The target is a bacterial PIN domain-containing protein: MPTVILDTDFLSAFLKIERLDLVRDLFRVEVVWIPPAVHREIAQTDLLTRLVDTEWLEVVAPDANLLSDLTQREAFQGLGAGEQECIALALRHPDAMLLTNDNKARQVAAQQGLAVVNIPAFLLACKRAGMADRASLEAIVRDLQDKDHYEFRQEVLKALLE

The starting nanobody, numbered sequentially along its chain: QVQLQESGGGLVQTGGSLRLSCKASGRLLNELIRAWSRQAPGKQREFVASIISFGRTTYYSGSVKGRFTVSRDNAKETVYLQMNDLKPEDSAVYYCAAFVVVKNGGKVEWQEYWGRGTQVTVSS

Backbone model:
């Protein structure tokens, strides 16, 4: 079973559209992990009730020594606390999958050898898994645009919807 | 330069069975999904079955559920599609695809690899 870890921007987007179920369904896991900083960042928003209602999210702290070592590195100093904790948590789990939409965090995580998935890649995976048909993907895309103000590039929209 | 190669297609009578193989020519790092699709003449390509690279989770289209089974042999980098109780409407070119997360930065963070397809023909 993969260890699935959500960063704040990915978690926020799917809480807003009330489709966080897609993450659990695609990976067929009983729990999904978020580090304390991600929990704290969401808890300061109007998504708190939706966060608390998601019983299968587990708050898991990273190794404190590893986190301290990573945050001293120049490449990591441009990342938010949630992103730093996600990467630290993932590095201790060889089957980890980090879901984040921030390009810098994704680049840093990839340089550490981590498997990283952004929203476009995740939705394409749902399509390729046969989990979402065109009508479902159209609705998800529209909700992300409307509720998260997510901007899809045209080649991504074409890949998802055609 | 990894390539996918399908094999195992052929001619079979209604009610028969075939096993398709999809072998990658090398290791696909960060592969999320290996999937089977099919395309009959004059029709759009349609999803058949898939398997998540971790955890062995499988998905099937309604038309093949209960008759087809997808499985994976990680040591051989091969995904199989066992097709039982075949019907004439299962006749198509069957394609294998892999969906891979690209680690480097950039605008698009995925790669799709498609095989050339293998013909399955189910006779009455």
């Amino acid at each position: 079973m993969p260890t699935v870890i959500l960063d704040t921007d990915f978690l926020s987007a799917f809480l807003k559209i009330e489709r966080l179920d897609l993450v659990r369904d695609l990976f067929r896991v009983e729990v999904v992990w978020i580090p304390p900083a991600v929990h704290r960042e969401i808890a300061q928003t109007d998504l708190l009730t939706r966060l608390v209602d998601t019983e299968w999210l587990e708050v898991v702290a990273p190794d404190a020594n590893l986190l301290s070592d990573l945050t001293q590195r120049e490449a990591f100093q441009g990342l938010g606390a949630g992103e730093q904790e996600c990467i630290a948590l993932a590095l201790r789990h060889p089957d980890a999958m980090l879901l984040t939409n921030d390009n810098k965090a994704r680049q840093v995580a990839a340089q550490q050898g981590l498997a990283v998935v952004n929203i476009p890649a995740f939705l394409l995976a749902c399509k390729r898994a046969g989990m979402a048909d065109r009508a479902s993907l159209e609705a998800i895309v529209r909700d992300l645009q409307d509720k998260d103000h997510y901007e899809f590039r045209q080649e991504v929209l074409k890949a998802l919807l055609e | 330069q990894v390539q996918l190669q399908e094999s195992g297609g052929g001619l079979v009578q209604t009610g028969g069975s075939l096993r398709l193989s999809c072998k990658a020519s090398g290791r696909l790092l960060n592969e999320l999904i290996r999937a089977w699709s099919r395309q009959a003449p004059g029709k759009q390509r349609e999803f058949v079955a898939s398997i998540i690279s971790f955890g062995r989770t499988t998905y099937y289209s309604g038309s093949v559920k209960g008759r087809f089974t997808v499985s994976r042999d990680n040591a051989k980098e091969t995904v199989y599609l066992q097709m039982n109780d075949l019907k004439p409407e299962d006749s198509a070119v069957y394609y294998c695809a892999a969906f891979v997360v690209v680690k480097n930065g950039g605008k698009v963070e995925w790669q799709e690899y498609w095989g050339r397809g293998t013909q399955v023909t189910v006779s009455s």

All structures and binding outcomes here come from computation, not from measurement.

## Step 1: L32S/F99H

The binder's L32, in CDR1, touches target M97 and A125, while F99, in CDR3, lies against the helix bearing A121, L124, A125 and R128. How does L32S/F99H compare with the starting design?

It is predicted to underperform. The variant cannot be placed reliably on the target, perhaps because both new side chains are too polar for this largely hydrophobic patch.

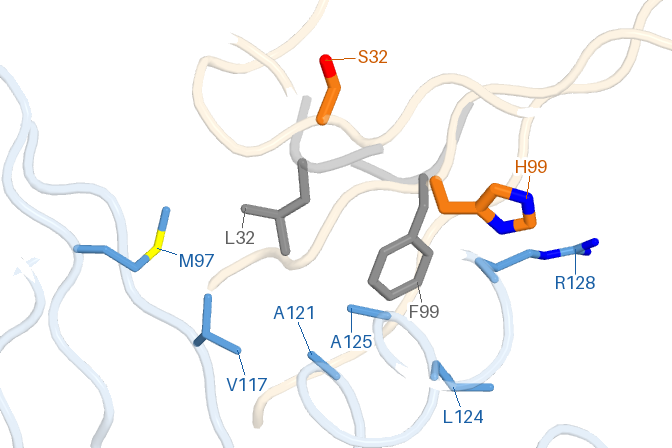
F99H and L32S laid onto the earlier pose near target M97, A125 and R128, with old side chains gray, new ones orange and target residues blue. In every panel, a dashed line is a polar contact in that particular model; only those that persist from model to model count as bonds in the text.

## Step 2: A35E/T57W

The binder's A35, in CDR1, grazes target R128, and T57, in CDR2, touches R28. Is A35E/T57W predicted to improve on the best design so far?

No, it is a step backward, with no dependable binding geometry. Glutamate could in principle pair with arginine, but either larger side chain may lack room.

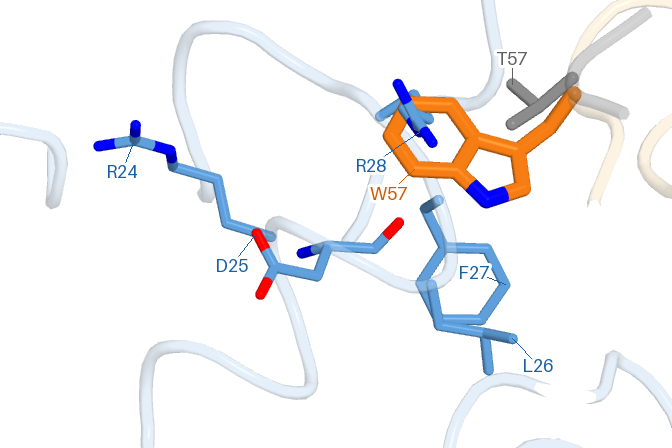
T57W laid onto the earlier pose beside target residues R24 to R28.

## Step 3: L32V/E112Y

The binder's L32 touches target M97 and A125, and E112, in CDR3, forms a salt bridge with R128. How does L32V/E112Y look for binding?

Poor: predicted binding deteriorates, and the pose is uncertain. Valine has less reach than leucine, and tyrosine cannot supply the charge pairing, so either could be responsible.

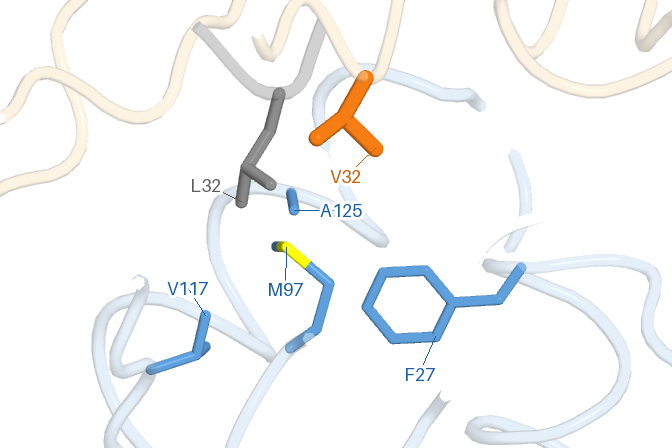
L32V with target F27, M97, V117 and A125.

## Step 4: I52S/F99D

The binder's I52, in CDR2, meets target L26, and F99 covers the helix from A121 to R128. Does I52S/F99D give better affinity than the best design so far?

No, predicted affinity is poorer, and no clear pose emerges. Both mutations remove hydrophobic surface, and burying aspartate against alanine and leucine is probably costly even with R128 nearby.

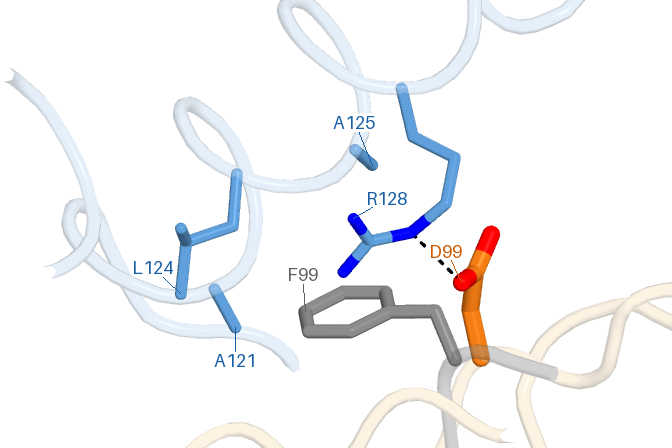
F99D with target A121, L124, A125 and R128.

## Step 5: F54D/W110G

The binder's F54, in CDR2, touches target P2 and M97, while W110, in CDR3, rests on P120, A121, L124 and V156. How does F54D/W110G compare with the best design so far?

It is predicted to bind less well. Its placement is unresolved, plausibly because losing both aromatic side chains uncovers nonpolar target surface that neither aspartate nor glycine can shield.

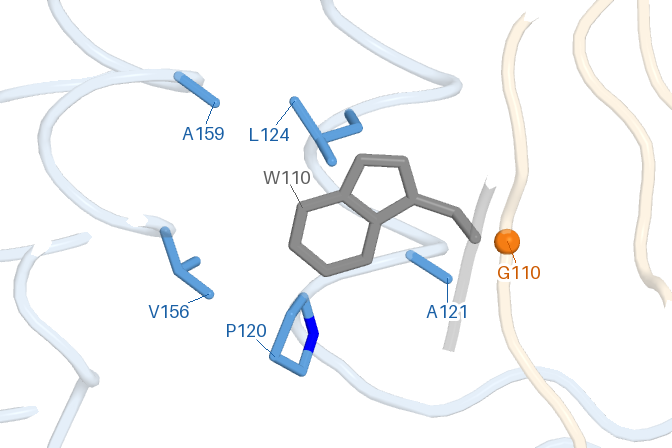
W110G with target P120, A121, L124 and V156.

## Step 6: A35L/T57Y

The binder's A35 sits just within reach of target R128, and T57 lies against R28. Is A35L/T57Y predicted to be an improvement?

No, it is a setback, without a trustworthy pose. As in step 2, both positions grow, so crowding is a reasonable inference, though neither is tested alone.

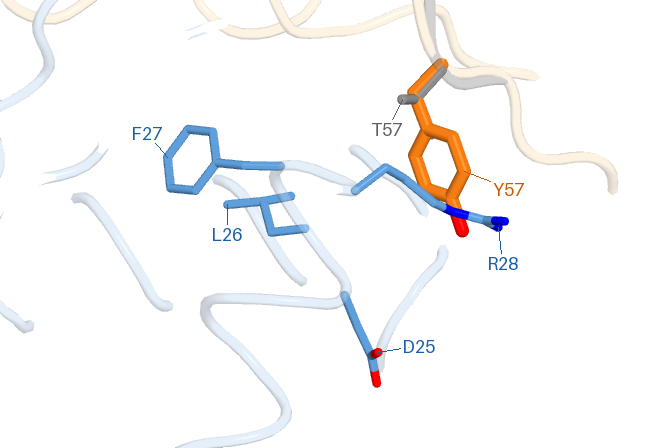
T57Y laid onto the earlier pose beside target D25, L26, F27 and R28.

## Step 7: Y59F/W110F

The binder's Y59, in CDR2, hydrogen-bonds to the backbone of target D25 and touches R28, A129 and M131. W110 lies over P120, A121, L124 and V156. How does Y59F/W110F look for binding?

Unfavorable: modelled binding weakens, and the pose is unreliable. Both positions stay aromatic, but the missing hydroxyl at 59 or the smaller ring at 110 may matter.

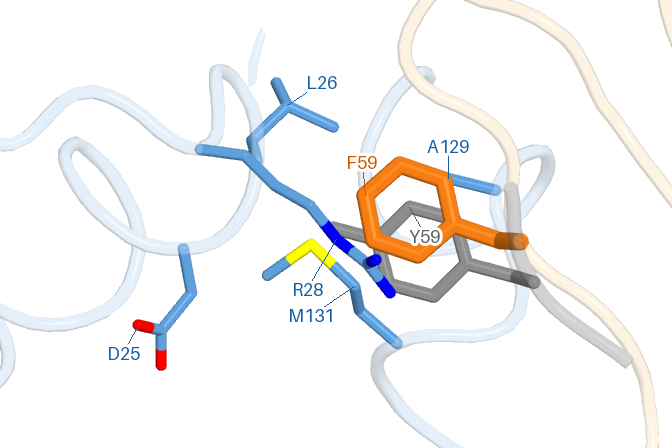
Y59F with target D25, R28, A129 and M131.

## Step 8: Y59R/E112Y

The binder's Y59 spans target D25 and M131, and E112 pairs with R128. Does Y59R/E112Y raise affinity?

No, predicted affinity falls, with no settled pose. A positive charge near target R28 may be unwelcome, and losing the salt bridge, as in step 3, could also explain the result.

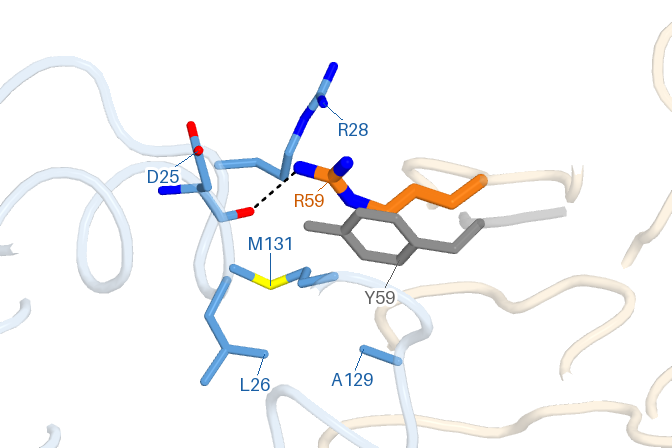
Y59R with target D25, R28, A129 and M131.

## Step 9: Y59N/E109K

The binder's Y59 bonds to the target's D25 backbone, and E109, in CDR3, touches N118. How does Y59N/E109K compare with the best design so far?

It is expected to underperform, and its position on the target is unclear. Asparagine can form hydrogen bonds but may be too short to replace tyrosine. The charge reversal at 109 cannot be judged separately.

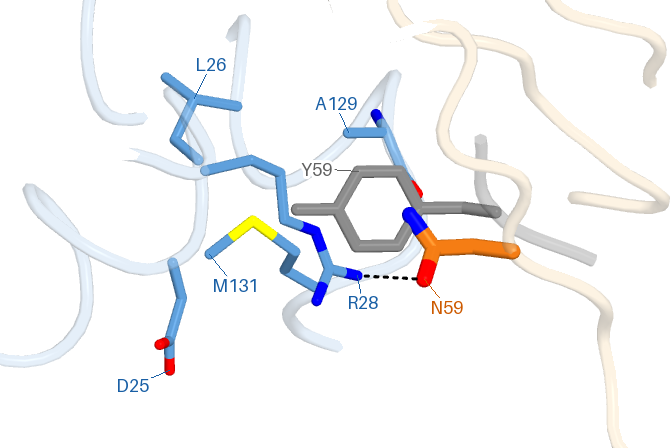
Y59N with target D25, R28, A129 and M131.

## Step 10: F54Y/G105P

The binder's F54 touches target P2 and M97, while G105, in CDR3, makes no lasting contact. Is F54Y/G105P predicted to be an improvement?

Yes, and it becomes the best design so far. Y54 keeps the M97 contact but not P2, and P105 has no steady partner, so the contacts do not explain the gain. Proline might stiffen CDR3 in a useful shape.

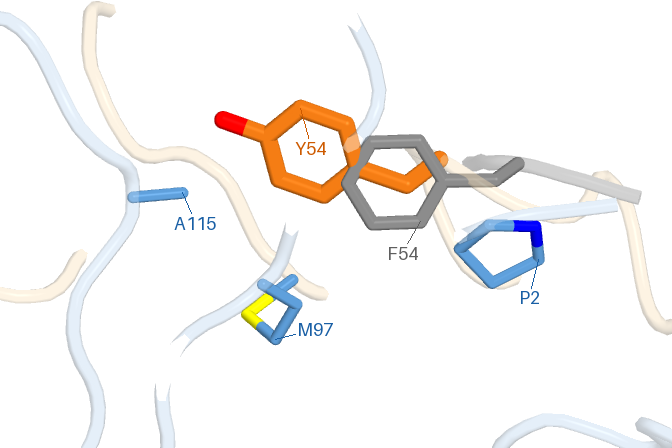
F54Y with target P2, M97 and A115.

## Step 11: I33W/S50V

The binder's I33, in CDR1, touches target A125, R128 and A129, and S50, in CDR2, hydrogen-bonds to the A129 backbone. How does I33W/S50V look for binding?

Very poor: predicted binding deteriorates sharply, leaving no credible pose. Tryptophan may not fit against this helix, and valine lacks serine's bonding hydroxyl.

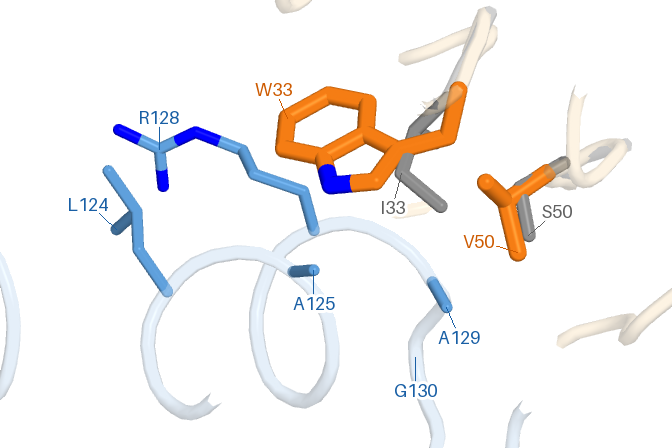
I33W and S50V laid onto the earlier pose near target A125, R128 and A129.

## Step 12: L32F/V101F

The binder's L32 now touches target M97, and V101, in CDR3, touches V117. Does L32F/V101F give better affinity than the best design so far?

Yes, predicted affinity is better, and both mutations are kept. The pose shifts: F32 meets target L26 and F27, while F101 spreads over M97, V117, A121 and A125. Together the rings probably fill this hydrophobic surface more completely.

Elsewhere, binder Y54 reaches target M1, T57 hydrogen-bonds to R28 and W110 gains A125, while I33 loses R128.

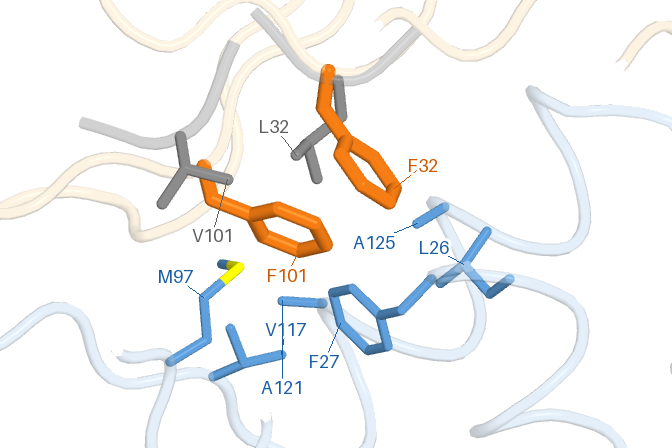
V101F and L32F, with the old binder laid onto the new pose, near target L26, F27, M97 and V117.

## Step 13: Y59W/F101S

The binder's Y59 bonds to the target's D25 backbone and touches M131, and F101 covers M97, V117, A121 and A125. How does Y59W/F101S compare with the best design so far?

It is predicted to fall far behind. The pose moves, with W59 touching target A129 and M131 but losing the D25 bond. S101 bonds to the V116 backbone, apparently a poor exchange for the ring's hydrophobic coverage.

Binder F32 also leaves target L26 and F27 for A125, and I33 loses A129, although framework F47 gains R128 and I52 gains F27.

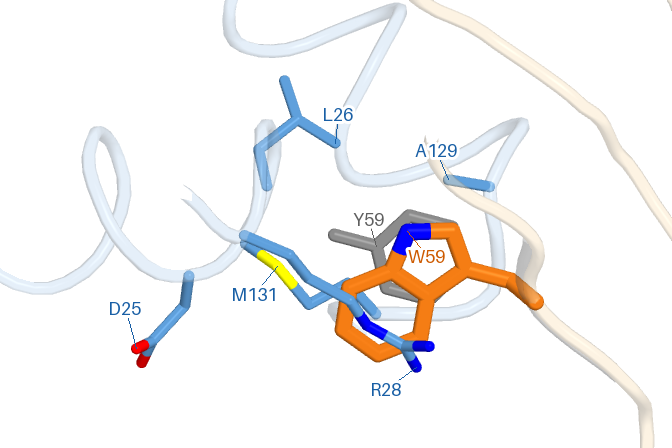
Y59W, with the old binder laid onto the new pose, near target D25, A129 and M131.

## Step 14: Y54D/F99D

The binder's Y54 now lies against target M1 and P2, and F99 against R128. Is Y54D/F99D predicted to be an improvement?

No, it is a large step backward, with no convincing pose. Aspartate at each position also appears in a losing pair in step 4 or 5, suggesting that a short, charged side chain cannot stand in for these rings.

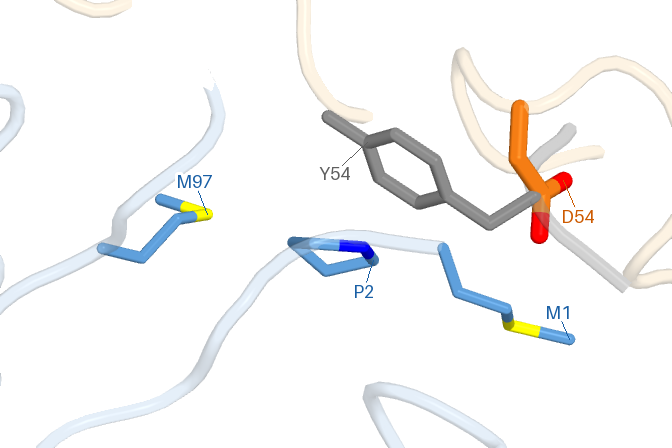
Y54D with target M1, P2 and M97.

## Step 15: I33L/S50G

The binder's I33 touches target A125 and A129, and S50 bonds to the A129 backbone. How does I33L/S50G look for binding?

Bleak: predicted binding drops steeply, and the pose is indeterminate. This step and step 11 both remove the serine hydroxyl, a plausible shared cause, but both also replace isoleucine, whose shape may matter.

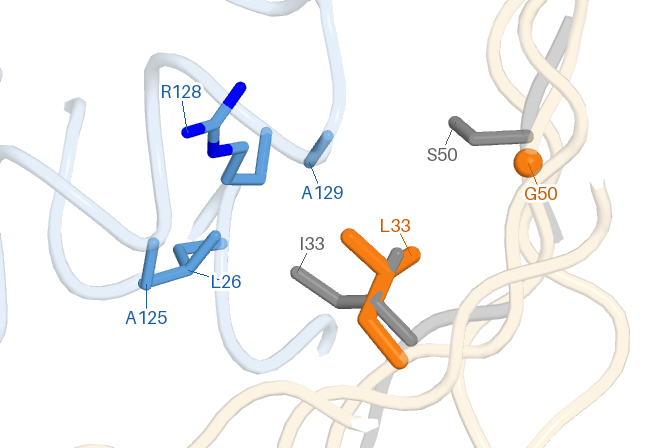
I33L and S50G with target L26, A125, R128 and A129.

## Step 16: G55A/E109T

The binder's G55, in CDR2, has no steady contact, while E109 now forms a salt bridge with target R106. Does G55A/E109T give better affinity than the best design so far?

Yes, predicted affinity is far better, and both mutations are kept. A55 touches target R28, while T109 only brushes R106, V116, N118 and A121. Binder Y54 gains a hydrogen bond to the F27 backbone and I33 regains R128, whereas I52 loses L26 and K103 loses L114 and its bond to the G113 backbone.

Alanine may steady CDR2 enough to outweigh the lost salt bridge, or threonine may suit CDR3 better. The pair does not reveal which.

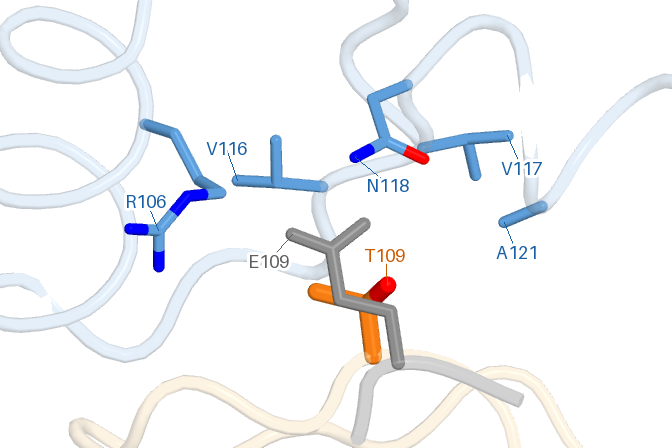
E109T with target R106, V116, N118 and A121.

## What the predictions favor

The best design overall carries L32F/F54Y/G55A/V101F/G105P/E109T. It is predicted to bind far better than the start, with a confidently modelled interface.

Its sequence is: QVQLQESGGGLVQTGGSLRLSCKASGRLLNEFIRAWSRQAPGKQREFVASIISYARTTYYSGSVKGRFTVSRDNAKETVYLQMNDLKPEDSAVYYCAAFVFVKNPGKVTWQEYWGRGTQVTVSS

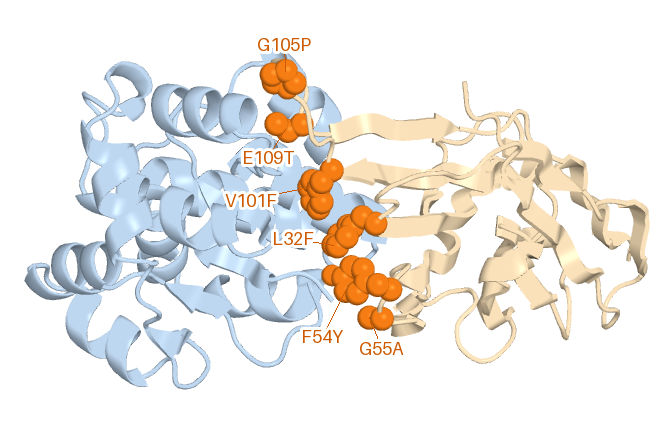
The final complex, with the target pale blue, the binder pale orange and side chains that differ from the start as orange spheres.

The predictions favor aromatic coverage of the target's hydrophobic surface, with binder F32 on L26 and F27, and F101 on F27, M97, V117, A121 and A125. The target helix running from A121 to A129 is covered by the hydrophobic binder residues I33, F47, F99 and W110. Polar anchors complete it: the S50 hydroxyl bonds to the A129 backbone, and E112 supplies a negative charge for R128.

Around the target's R28 loop, the models favor a small A55 and T57, with Y54 touching M1 and P2 and bonding to the F27 backbone. Binder Y59 ends up against A129 and M131 without its earlier D25 bond, and no variant replacing it comes out ahead. In CDR3, P105 sits by target A110, and a salt bridge from position 109 appears dispensable.

The predictions argue against shrinking the interface's hydrophobic side chains or making them polar, enlarging binder positions 35 and 57 together, and giving up S50 or E112. Because every mutation comes in a pair, these preferences are inferences about each position.